# Shaping a minibinder against a CZB domain

The target is a CZB domain-containing protein from Burkholderiales, and the sequence used here may represent just one of its domains.

Target sequence: MAAHENWKIRLSTFLAGKSSEYLRPEIICFDNRCDLGKWLHGSAQEQLGKYSSFQQLVAEHKSFHYHASNVVSLTQSGKKEEAQKLLLNGFQQSSERVIKLLNELS

Starting binder, 73 residues: GEEDEDDEFTEEERAEFRRAARRYPIQIAKIAILIDIVVISGNPEAERLLERLMSSLPPEAVRILRRMIRSIS

Predicted structure:
Amino acid sequence: MAAHENWKIRLSTFLAGKSSEYLRPEIICFDNRCDLGKWLHGSAQEQLGKYSSFQQLVAEHKSFHYHASNVVSLTQSGKKEEAQKLLLNGFQQSSERVIKLLNELS
Amino acid sequence: GEEDEDDEFTEEERAEFRRAARRYPIQIAKIAILIDIVVISGNPEAERLLERLMSSLPPEAVRILRRMIRSIS
């Protein structure tokens, strides 16, 4: 079926969303070399680390990153079914939890 | 060592970011995470929330954050 061929295109389009660039595992970690990620895991922890709402947000973000990195790694290893299952379960649920938390905290 | 176009960010831009992050640390933390979700997933709800939060910040901070979004994607 076209659905399984489409998951690779869908994964690229879904992950690239509004841009033509495709995500790489290094980018998915976000904390690699990005100034924003370095701040979030460095100075922001010093300023905000004592607040439980911030720690919850960071923990959910790490979980999201973990799932996103695994989706890409599984895809690159040719494990398409595992990648899609993770995309639809752990990754999707993690992104929904982060968004819900951000909406409640705004 | 290397001198380049100071391609991504100048010292002045980094200082502006640090000032914004001192004043709006929670908001910028939320934005950082939303940028990540938008770039990785393209989730339209995350995009709408990101726009809303960016609108609440001063233009200097928004400009720097937009450049950071481009450097990620």
């Amino acid at each position: 079926m076209a659905a399984h061929e489409n998951w690779k295109i869908r994964l690229s389009t879904f992950l690239a969303g509004k841009s033509s660039e495709y995500l790489r595992p290094e980018i998915i970690c976000f904390d690699n070399r990005c100034d924003l990620g370095k701040w979030l895991h460095g100075s922001a922890q010093e300023q905000l680390g004592k607040y439980s709402s911030f720690q919850q947000l960071v923990a959910e973000h790490k979980s999201f990153h973990y799932h996103a990195s695994n989706v890409v790694s599984l895809t690159q290893s040719g494990k398409k079914e595992e990648a899609q299952k993770l995309l639809l379960n752990g990754f999707q649920q993690s992104s929904e939890r982060v968004i819900k938390l951000l909406n409640e905290l705004s | 060592g290397e001198e380049d176009e100071d391609d991504e960010f100048t010292e002045e831009e980094r200082a502006e970011f640090r000032r914004a992050a001192r004043r709006y640390p929670i908001q910028i933390a939320k934005i950082a995470i939303l940028i990540d979700i938008v770039v990785i997933s393209g989730n339209p709800e995350a995009e709408r929330l990101l726009e809303r939060l960016m609108s609440s910040l001063p233009p200097e901070a928004v400009r720097i954050l937009r450049r950071m979004i481009r450097s990620i994607s």

The site is mostly helical. Binder helix 2 runs from target Trp39 and Leu48, past His61 and His65, to a nonpolar patch around Phe64 and Val98. Binder helices 1 and 4 meet target Leu36, while helix 3 lies against target Ile99 and Leu102.

All structures and binding effects here are computed, not measured. Each trial edits the template, meaning the best design so far, and is compared with it. Residues belong to the binder unless introduced as the target's.

## Helix 2 and its neighbours

Trial 1, p.Ala21Ser + p.Val39Met + p.Arg52Tyr, leaves predicted affinity about level. Ser21 keeps alanine's contact with target Trp39 and adds a hydrogen bond, and the longer Met39 reaches target Ile28. Position 52 still has no lasting partner. The extra contacts bring no evident benefit, so the starting design remains the template.

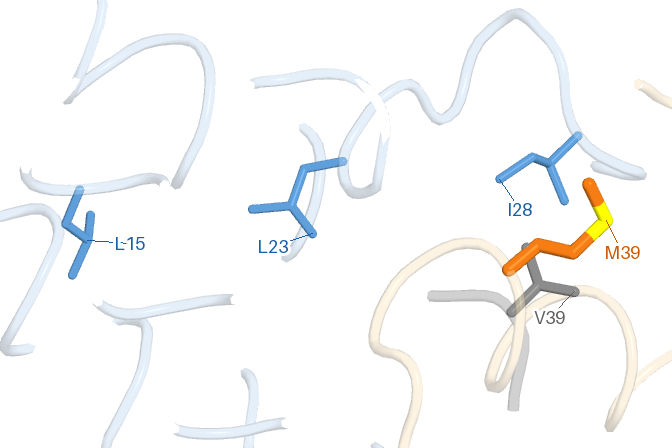
The p.Val39Met edit near target Leu15, Leu23 and Ile28, with the old side chain gray, the new one orange and target residues blue. Each close-up shows one of several predicted models, with close polar atoms joined by dashes; some don't hold up in repeat predictions, and the text doesn't count them.

Trial 2, p.Ala21Gly + p.Ile37Met, is predicted to boost binding. Met37 retains isoleucine's contacts with target Phe64, Val98 and Ile99 and adds Ser95, whereas Gly21 only grazes target Trp39. A flexible, unbranched side chain may fit the nonpolar patch better, although neither edit is tested alone. Both enter the template.

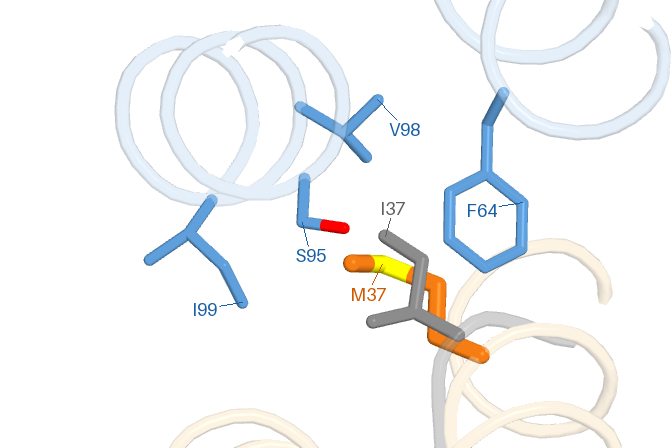
The p.Ile37Met edit among target Phe64, Ser95, Val98 and Ile99.

In trial 3, p.Arg22Pro + p.Asp36Glu + p.Ser41Gly, predicted affinity falls. Glu36 preserves the hydrogen bonds to target His61 and His65, and Pro22 rests on target Gln47. However, Gly41 nearly loses target Phe91, and Lys30 loses its hydrogen bond to the backbone of target Leu105. The longer acid, or the low helix propensity of proline and glycine, may disturb the fit. The edits are dropped.

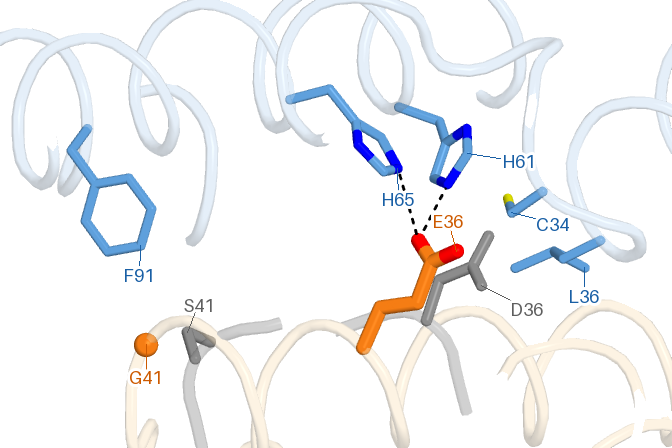
The p.Asp36Glu + p.Ser41Gly edits near target His61, His65 and Phe91, with the old binder overlaid on the new pose.

Trial 4, p.Ile35Val + p.Met37Ser, is predicted to diminish binding sharply and is set aside. The binder cannot be placed reliably, so its new contacts are unknown. Ile35 only brushes the target in the template, making the loss of methionine's nonpolar reach the likelier cause.

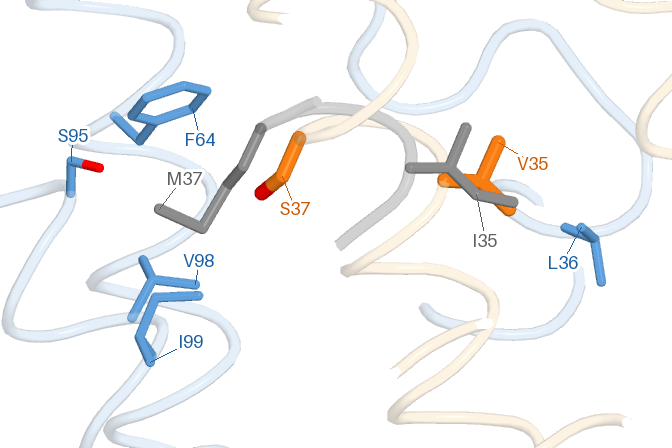
The p.Ile35Val + p.Met37Ser edits with target Leu36, Phe64, Ser95 and Val98.

With p.Gly21Ala + p.Ile33Gln + p.Asn43Gln in trial 5, the design is predicted to bind far worse. Again, no trustworthy arrangement emerges. The starting design already accommodates Ala21, and Asn43 is peripheral, so suspicion falls on placing a polar amide where Ile33 meets target Leu57 and His61. The template stands.

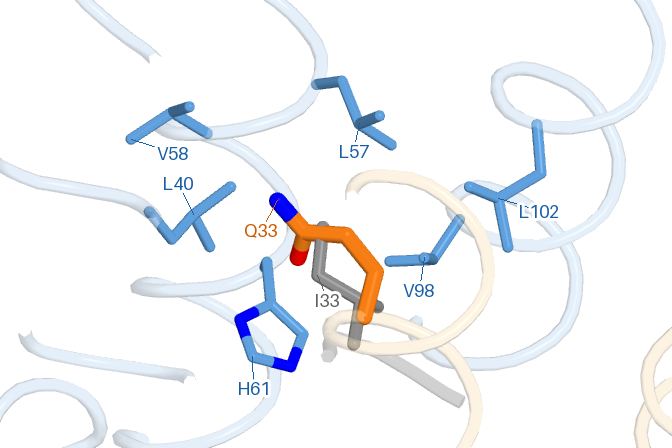
The p.Ile33Gln edit among target Leu40, Leu57, His61 and Leu102.

## The flanks around target Leu36 and Leu102

Trial 6 makes p.Lys30Phe + p.Met68Ile, and predicted affinity falls. Phe30 spreads over target Leu57, Leu102, Leu105 and Ser106, but cannot donate lysine's hydrogen bonds to the backbone of target Leu102 and Leu105. Since Ile68 still touches target Leu36, those lost bonds are a plausible cause. Neither edit is kept.

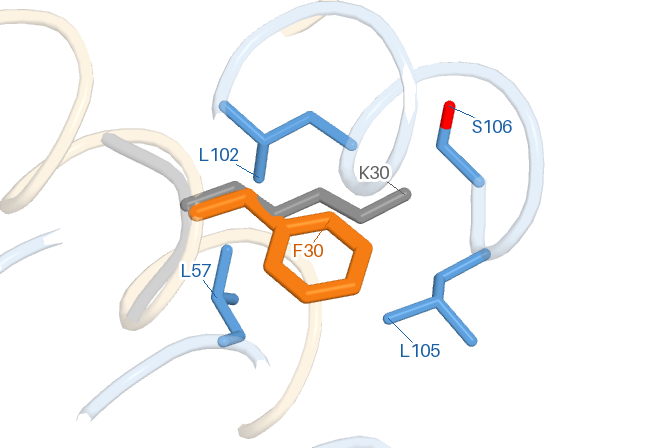
The p.Lys30Phe edit beside target Leu57, Leu102, Leu105 and Ser106.

Trial 7, p.Arg22His + p.Ala32Tyr + p.Leu49Met, is predicted to bind about as well as the template, which stays. Tyr32 extends beyond target Leu36 to Gly37 and Leu40, and Met49 exchanges target Asn103 for Ile99 and Leu102. His22, like arginine, skims target Gln47. There seems to be room for a ring at position 32, without clear reward.

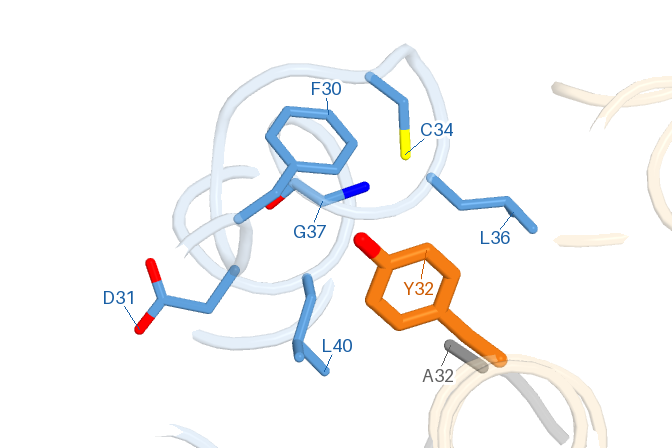
The p.Ala32Tyr edit near target Leu36, Gly37 and Leu40.

After p.Ile26Trp + p.Pro44Val in trial 8, predicted affinity hardly moves. Trp26 keeps target Leu48 and adds Tyr51, Ser53 and Phe54, while position 44 remains unengaged. Losses elsewhere may offset the broader aromatic contact: Pro25 leaves target Trp39, and Lys30 gives up its hydrogen bond to target Leu102. The template is unchanged.

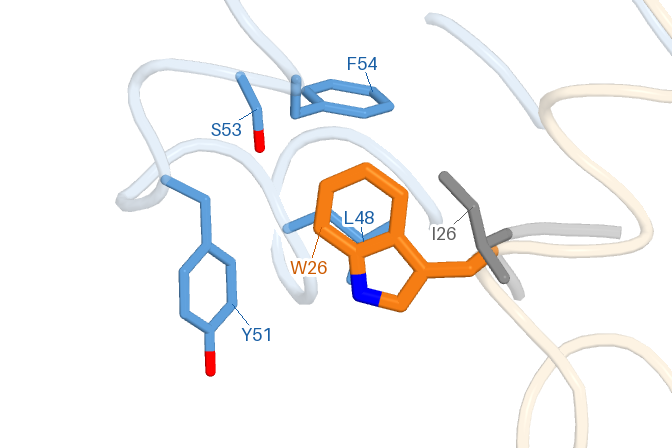
The p.Ile26Trp edit with target Leu48, Tyr51, Ser53 and Phe54.

Trial 9 introduces p.Leu34Ala + p.Met68Phe + p.Ile72Met, and predicted affinity rises. Phe68 covers target Cys29 and Asp35 as well as Leu36, and Met72 reaches target Cys29 where isoleucine had no stable partner. Ala34 largely withdraws from target Leu102, but Leu49 takes up that contact and Arg52 hydrogen-bonds to target Asn103. Fuller packing by the flanking helices may explain the gain. All three edits are carried forward.

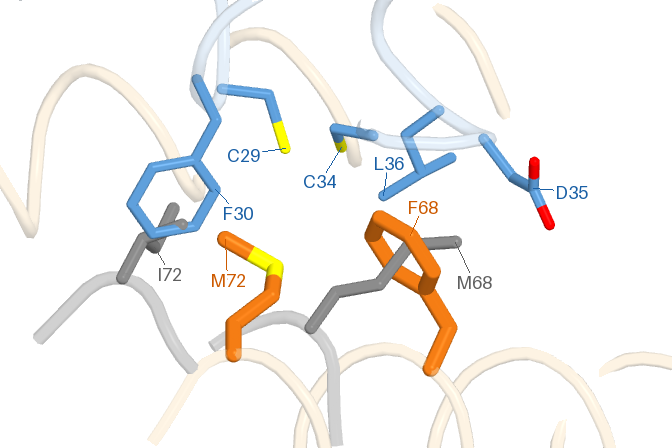
The p.Met68Phe + p.Ile72Met edits beside target Cys29, Asp35 and Leu36.

## From target Trp39 to the Phe64 patch

Trial 10, p.Glu13Ser + p.Ile28Val + p.Glu45Ala, is predicted to diminish binding. Val28 and Ala45 still meet target Trp39 and Ile99, respectively, and position 13 stays off the interface. The binder shifts, however, and Ser41 leaves target Trp7. Smaller side chains may support the same contacts less fully. The edits are discarded.

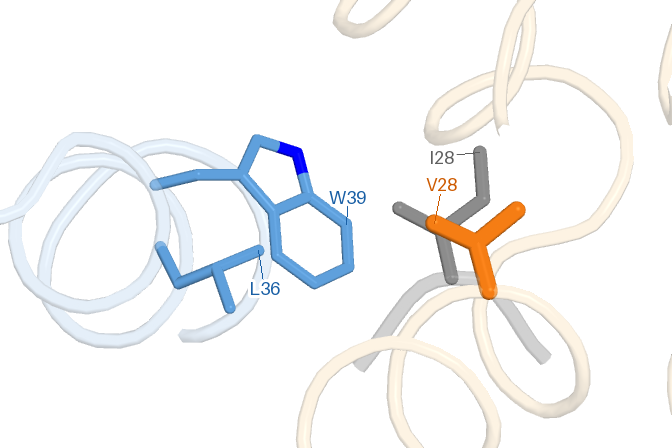
The p.Ile28Val edit near target Leu36 and Trp39.

With p.Met37Tyr + p.Ser41Val in trial 11, predicted affinity falls steeply. Tyr37 lacks methionine's contact with target Ile99, and Val41 trades target Trp7 for Phe64 and Phe91. As the binder moves, Asp36 stops packing against target His61. A rigid ring and a branched neighbour may crowd this patch, and the template is retained.

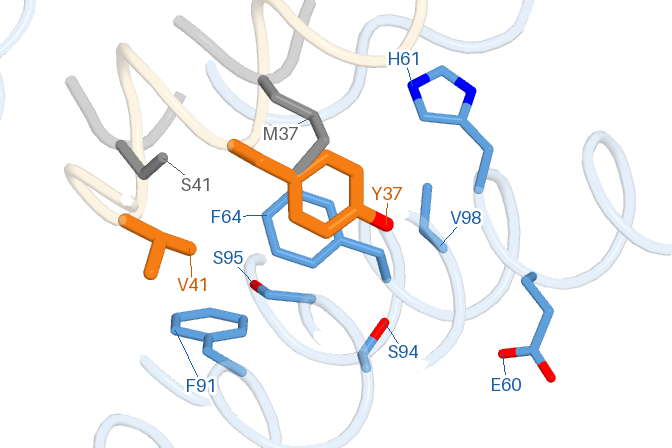
The p.Met37Tyr + p.Ser41Val edits among target His61, Phe64, Phe91, Ser95 and Val98.

Trial 12, p.Ala32Thr + p.Val39Thr + p.Ile40Ala, has little predicted effect on binding and is not adopted. In a shifted complex, Ala40 keeps target Phe64 but loses Leu23 and His65. Thr32 adds target Leu40, and Thr39 switches from target Phe14 to Ile27. Gains and losses may roughly cancel.

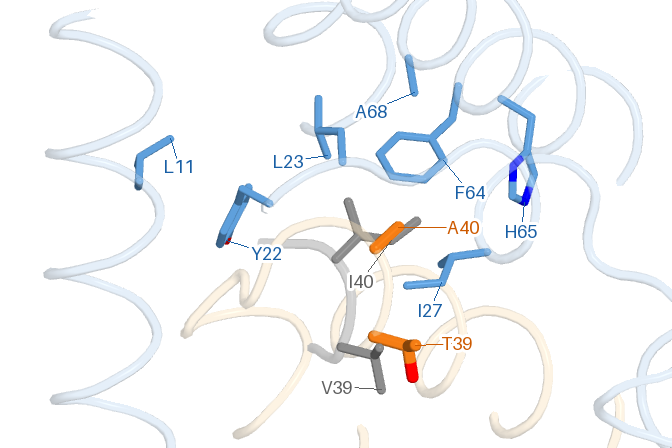
The p.Val39Thr + p.Ile40Ala edits near target Leu23, Ile27, Phe64 and His65.

The design in trial 13, p.Asp6Val + p.Ala32Ser + p.Ile40Met, is predicted to bind worse. Met40 holds target Phe64 but exchanges Leu23 and His65 for Ile28 as the binder shifts. Ser32 sets a polar group beside target Leu36, and Val6 loses a faint contact with target Arg33. Similar changes are tolerated in trial 12, so the contacts do not clearly explain the decline. The template stays.

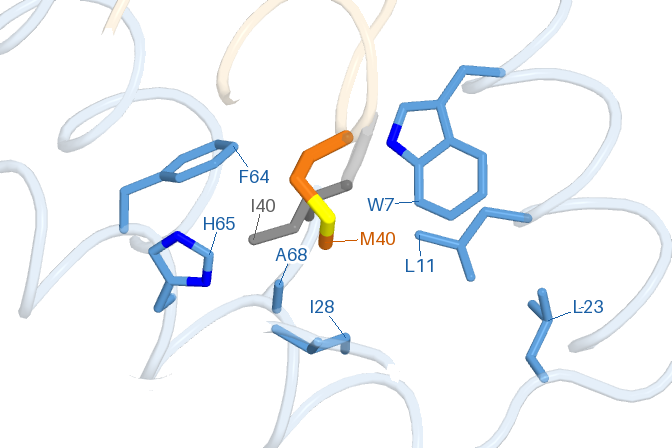
The p.Ile40Met edit among target Leu23, Ile28, Phe64 and His65.

## The outer helices and the central contacts

Trial 14, p.Ile35Ala + p.Leu49Ile + p.Ile69Val, is predicted to boost binding. Where leucine meets only target Leu102, Ile49 also reaches target Ile99 and Asn103. Ala35 gives up a marginal contact with target Leu36, while Val69 and Met72 settle against that residue. Trimming side chains may let the helices seat more closely, though no single edit can be credited. This design becomes the template.

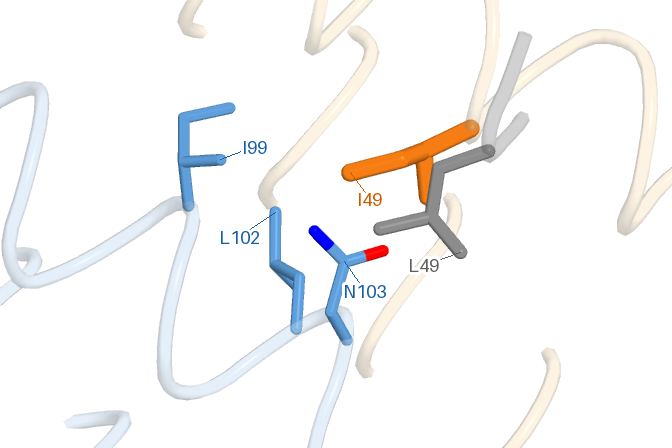
The p.Leu49Ile edit beside target Ile99, Leu102 and Asn103.

Trial 15, p.Pro25Leu + p.Ile26Leu, is predicted to diminish binding greatly. Leu25 adds target Trp39 to proline's contacts, and Leu26 turns to target Ser106. The binder is displaced: Phe17 leaves target Leu36 and Trp39, and Arg14 loses its salt bridge to target Asp35. Reshaping the start of helix 2 apparently costs helix 1 its hold. Both edits are dropped.

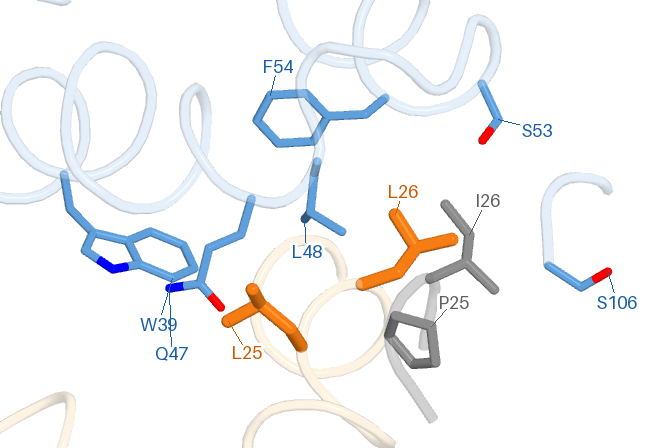
The p.Pro25Leu + p.Ile26Leu edits near target Trp39, Gln47, Leu48 and Ser106, with the old binder overlaid on the new pose.

For trial 16, p.Arg52Glu + p.Phe68Ile, predicted affinity is essentially unchanged. Glu52 loses the hydrogen bond to target Asn103, and Ile68 keeps target Leu36 while swapping Asp35 for Cys34. Neither that bond nor the aromatic ring appears essential in this setting. The template remains as it is.

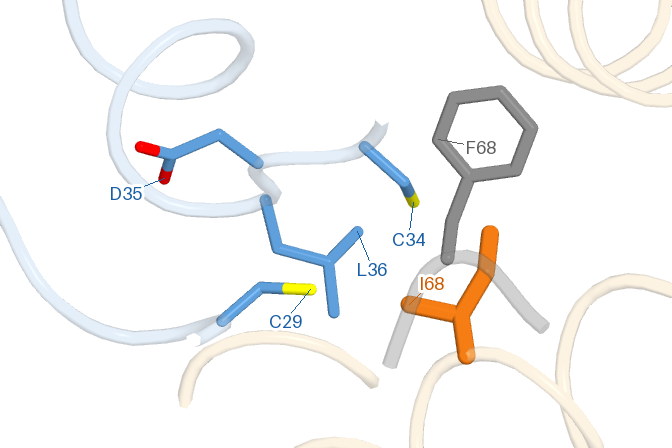
The p.Phe68Ile edit with target Cys29, Cys34, Asp35 and Leu36.

In trial 17, p.Arg22Gln + p.Met37Ala + p.Pro44Asp, predicted affinity falls markedly. Ala37 retains only target Phe64, probably leaving the patch underfilled. Position 22 also loses a backbone hydrogen bond with target Gln47, and Asp44 lacks proline's contacts with target Ala3 and Trp7, so the cost may be shared. None of the edits is kept.

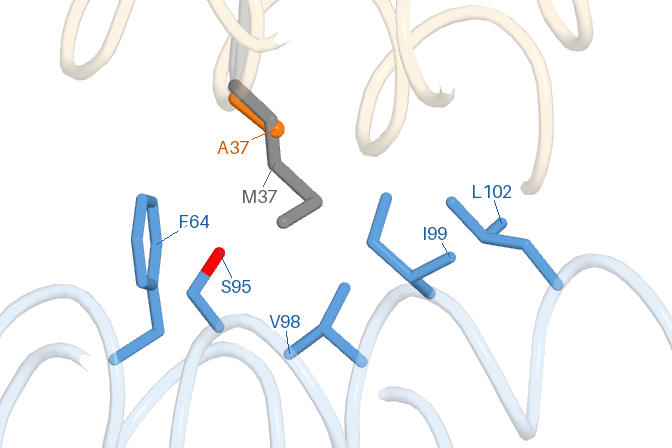
The p.Met37Ala edit among target Phe64, Ser95, Val98 and Ile99.

Trial 18, p.Gly21Val + p.Val69Lys, gives a design predicted to bind worse. Val21 lies against target Trp39 more fully than glycine does, but Lys69 loses target Leu36. A charge at this nonpolar position, or a branched side chain beside the target's indole ring, may be responsible. The template stands.

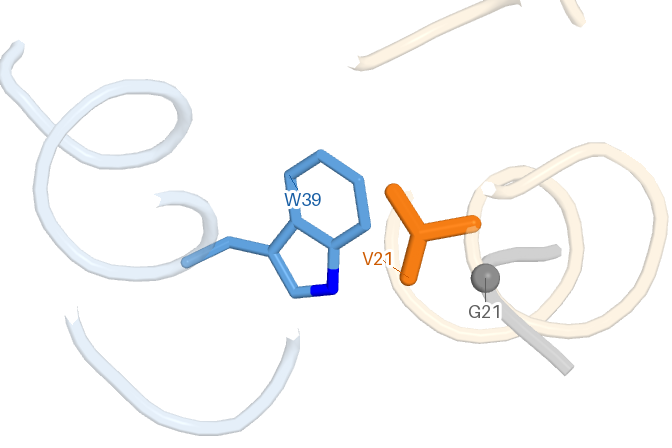
The p.Gly21Val edit beside target Trp39.

With p.Phe17Ile + p.Ile33Val + p.Met37His in trial 19, the design is predicted to bind much worse and is not adopted. Ile17 loses target Trp39 and scarcely reaches Leu36, while Val33 loses target Leu40. His37 forms a hydrogen bond to target Ser95 but leaves Ile99. The new polar bond seemingly cannot repay the nonpolar packing lost across the interface.

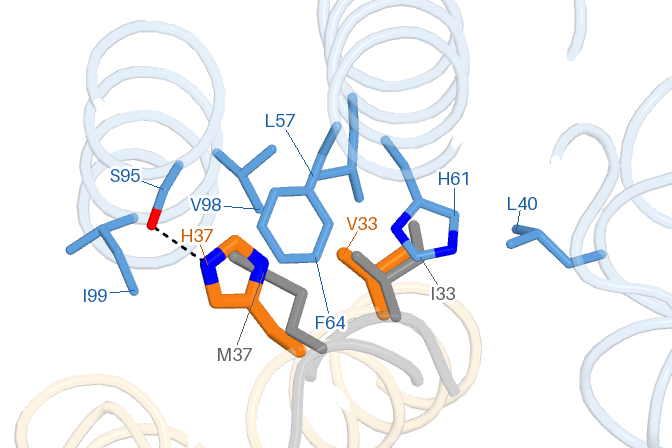
The p.Ile33Val + p.Met37His edits among target Leu40, Leu57, Phe64, Ser95 and Ile99.

## The whole interface

The best design is the template from trial 14, which is predicted to bind far better than the start and has a confidently modelled interface. It carries p.Ala21Gly + p.Leu34Ala + p.Ile35Ala + p.Ile37Met + p.Leu49Ile + p.Met68Phe + p.Ile69Val + p.Ile72Met.

Final sequence: GEEDEDDEFTEEERAEFRRAGRRYPIQIAKIAIAADMVVISGNPEAERILERLMSSLPPEAVRILRRFVRSMS

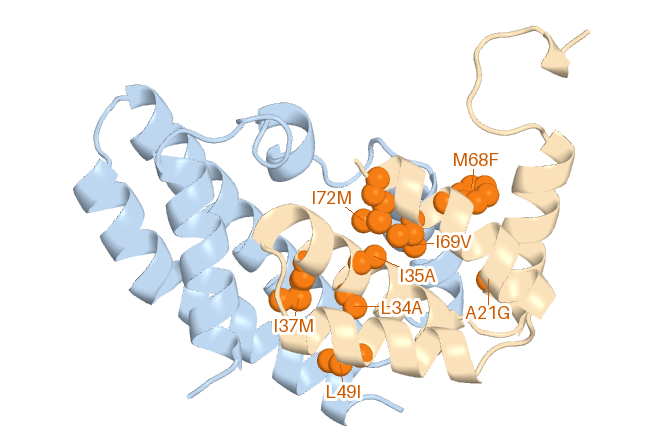
The final complex, with the target pale blue, the binder pale orange and side chains that differ from the start shown as orange spheres.

Because every trial combines edits, preferences at single positions remain inferences. The predictions favor a nonpolar centre on helix 2, with Ile33 against target Leu40 and Leu57 and a flexible Met37 spanning target Phe64, Ser95, Val98 and Ile99. They favor polar groups where partners are waiting: Asp36 at target His61 and His65, and Lys30 at the backbone of target Leu102 and Leu105.

On the flanks, the favored design places Phe17 and Ile28 against target Trp39, Ile49 along target Ile99 and Leu102, and nonpolar residues at 68, 69 and 72 around target Leu36. It keeps positions 21, 34 and 35 small, retains Pro25, and pairs Arg14 with target Asp35.

The predictions argue against small, polar or aromatic replacements for Met37, a polar residue at 33, a charge at 69, and changes at the start of helix 2 that dislodge helix 1. Large rings at 26 or 32 are tolerated, but their extra contacts bring no predicted gain in affinity.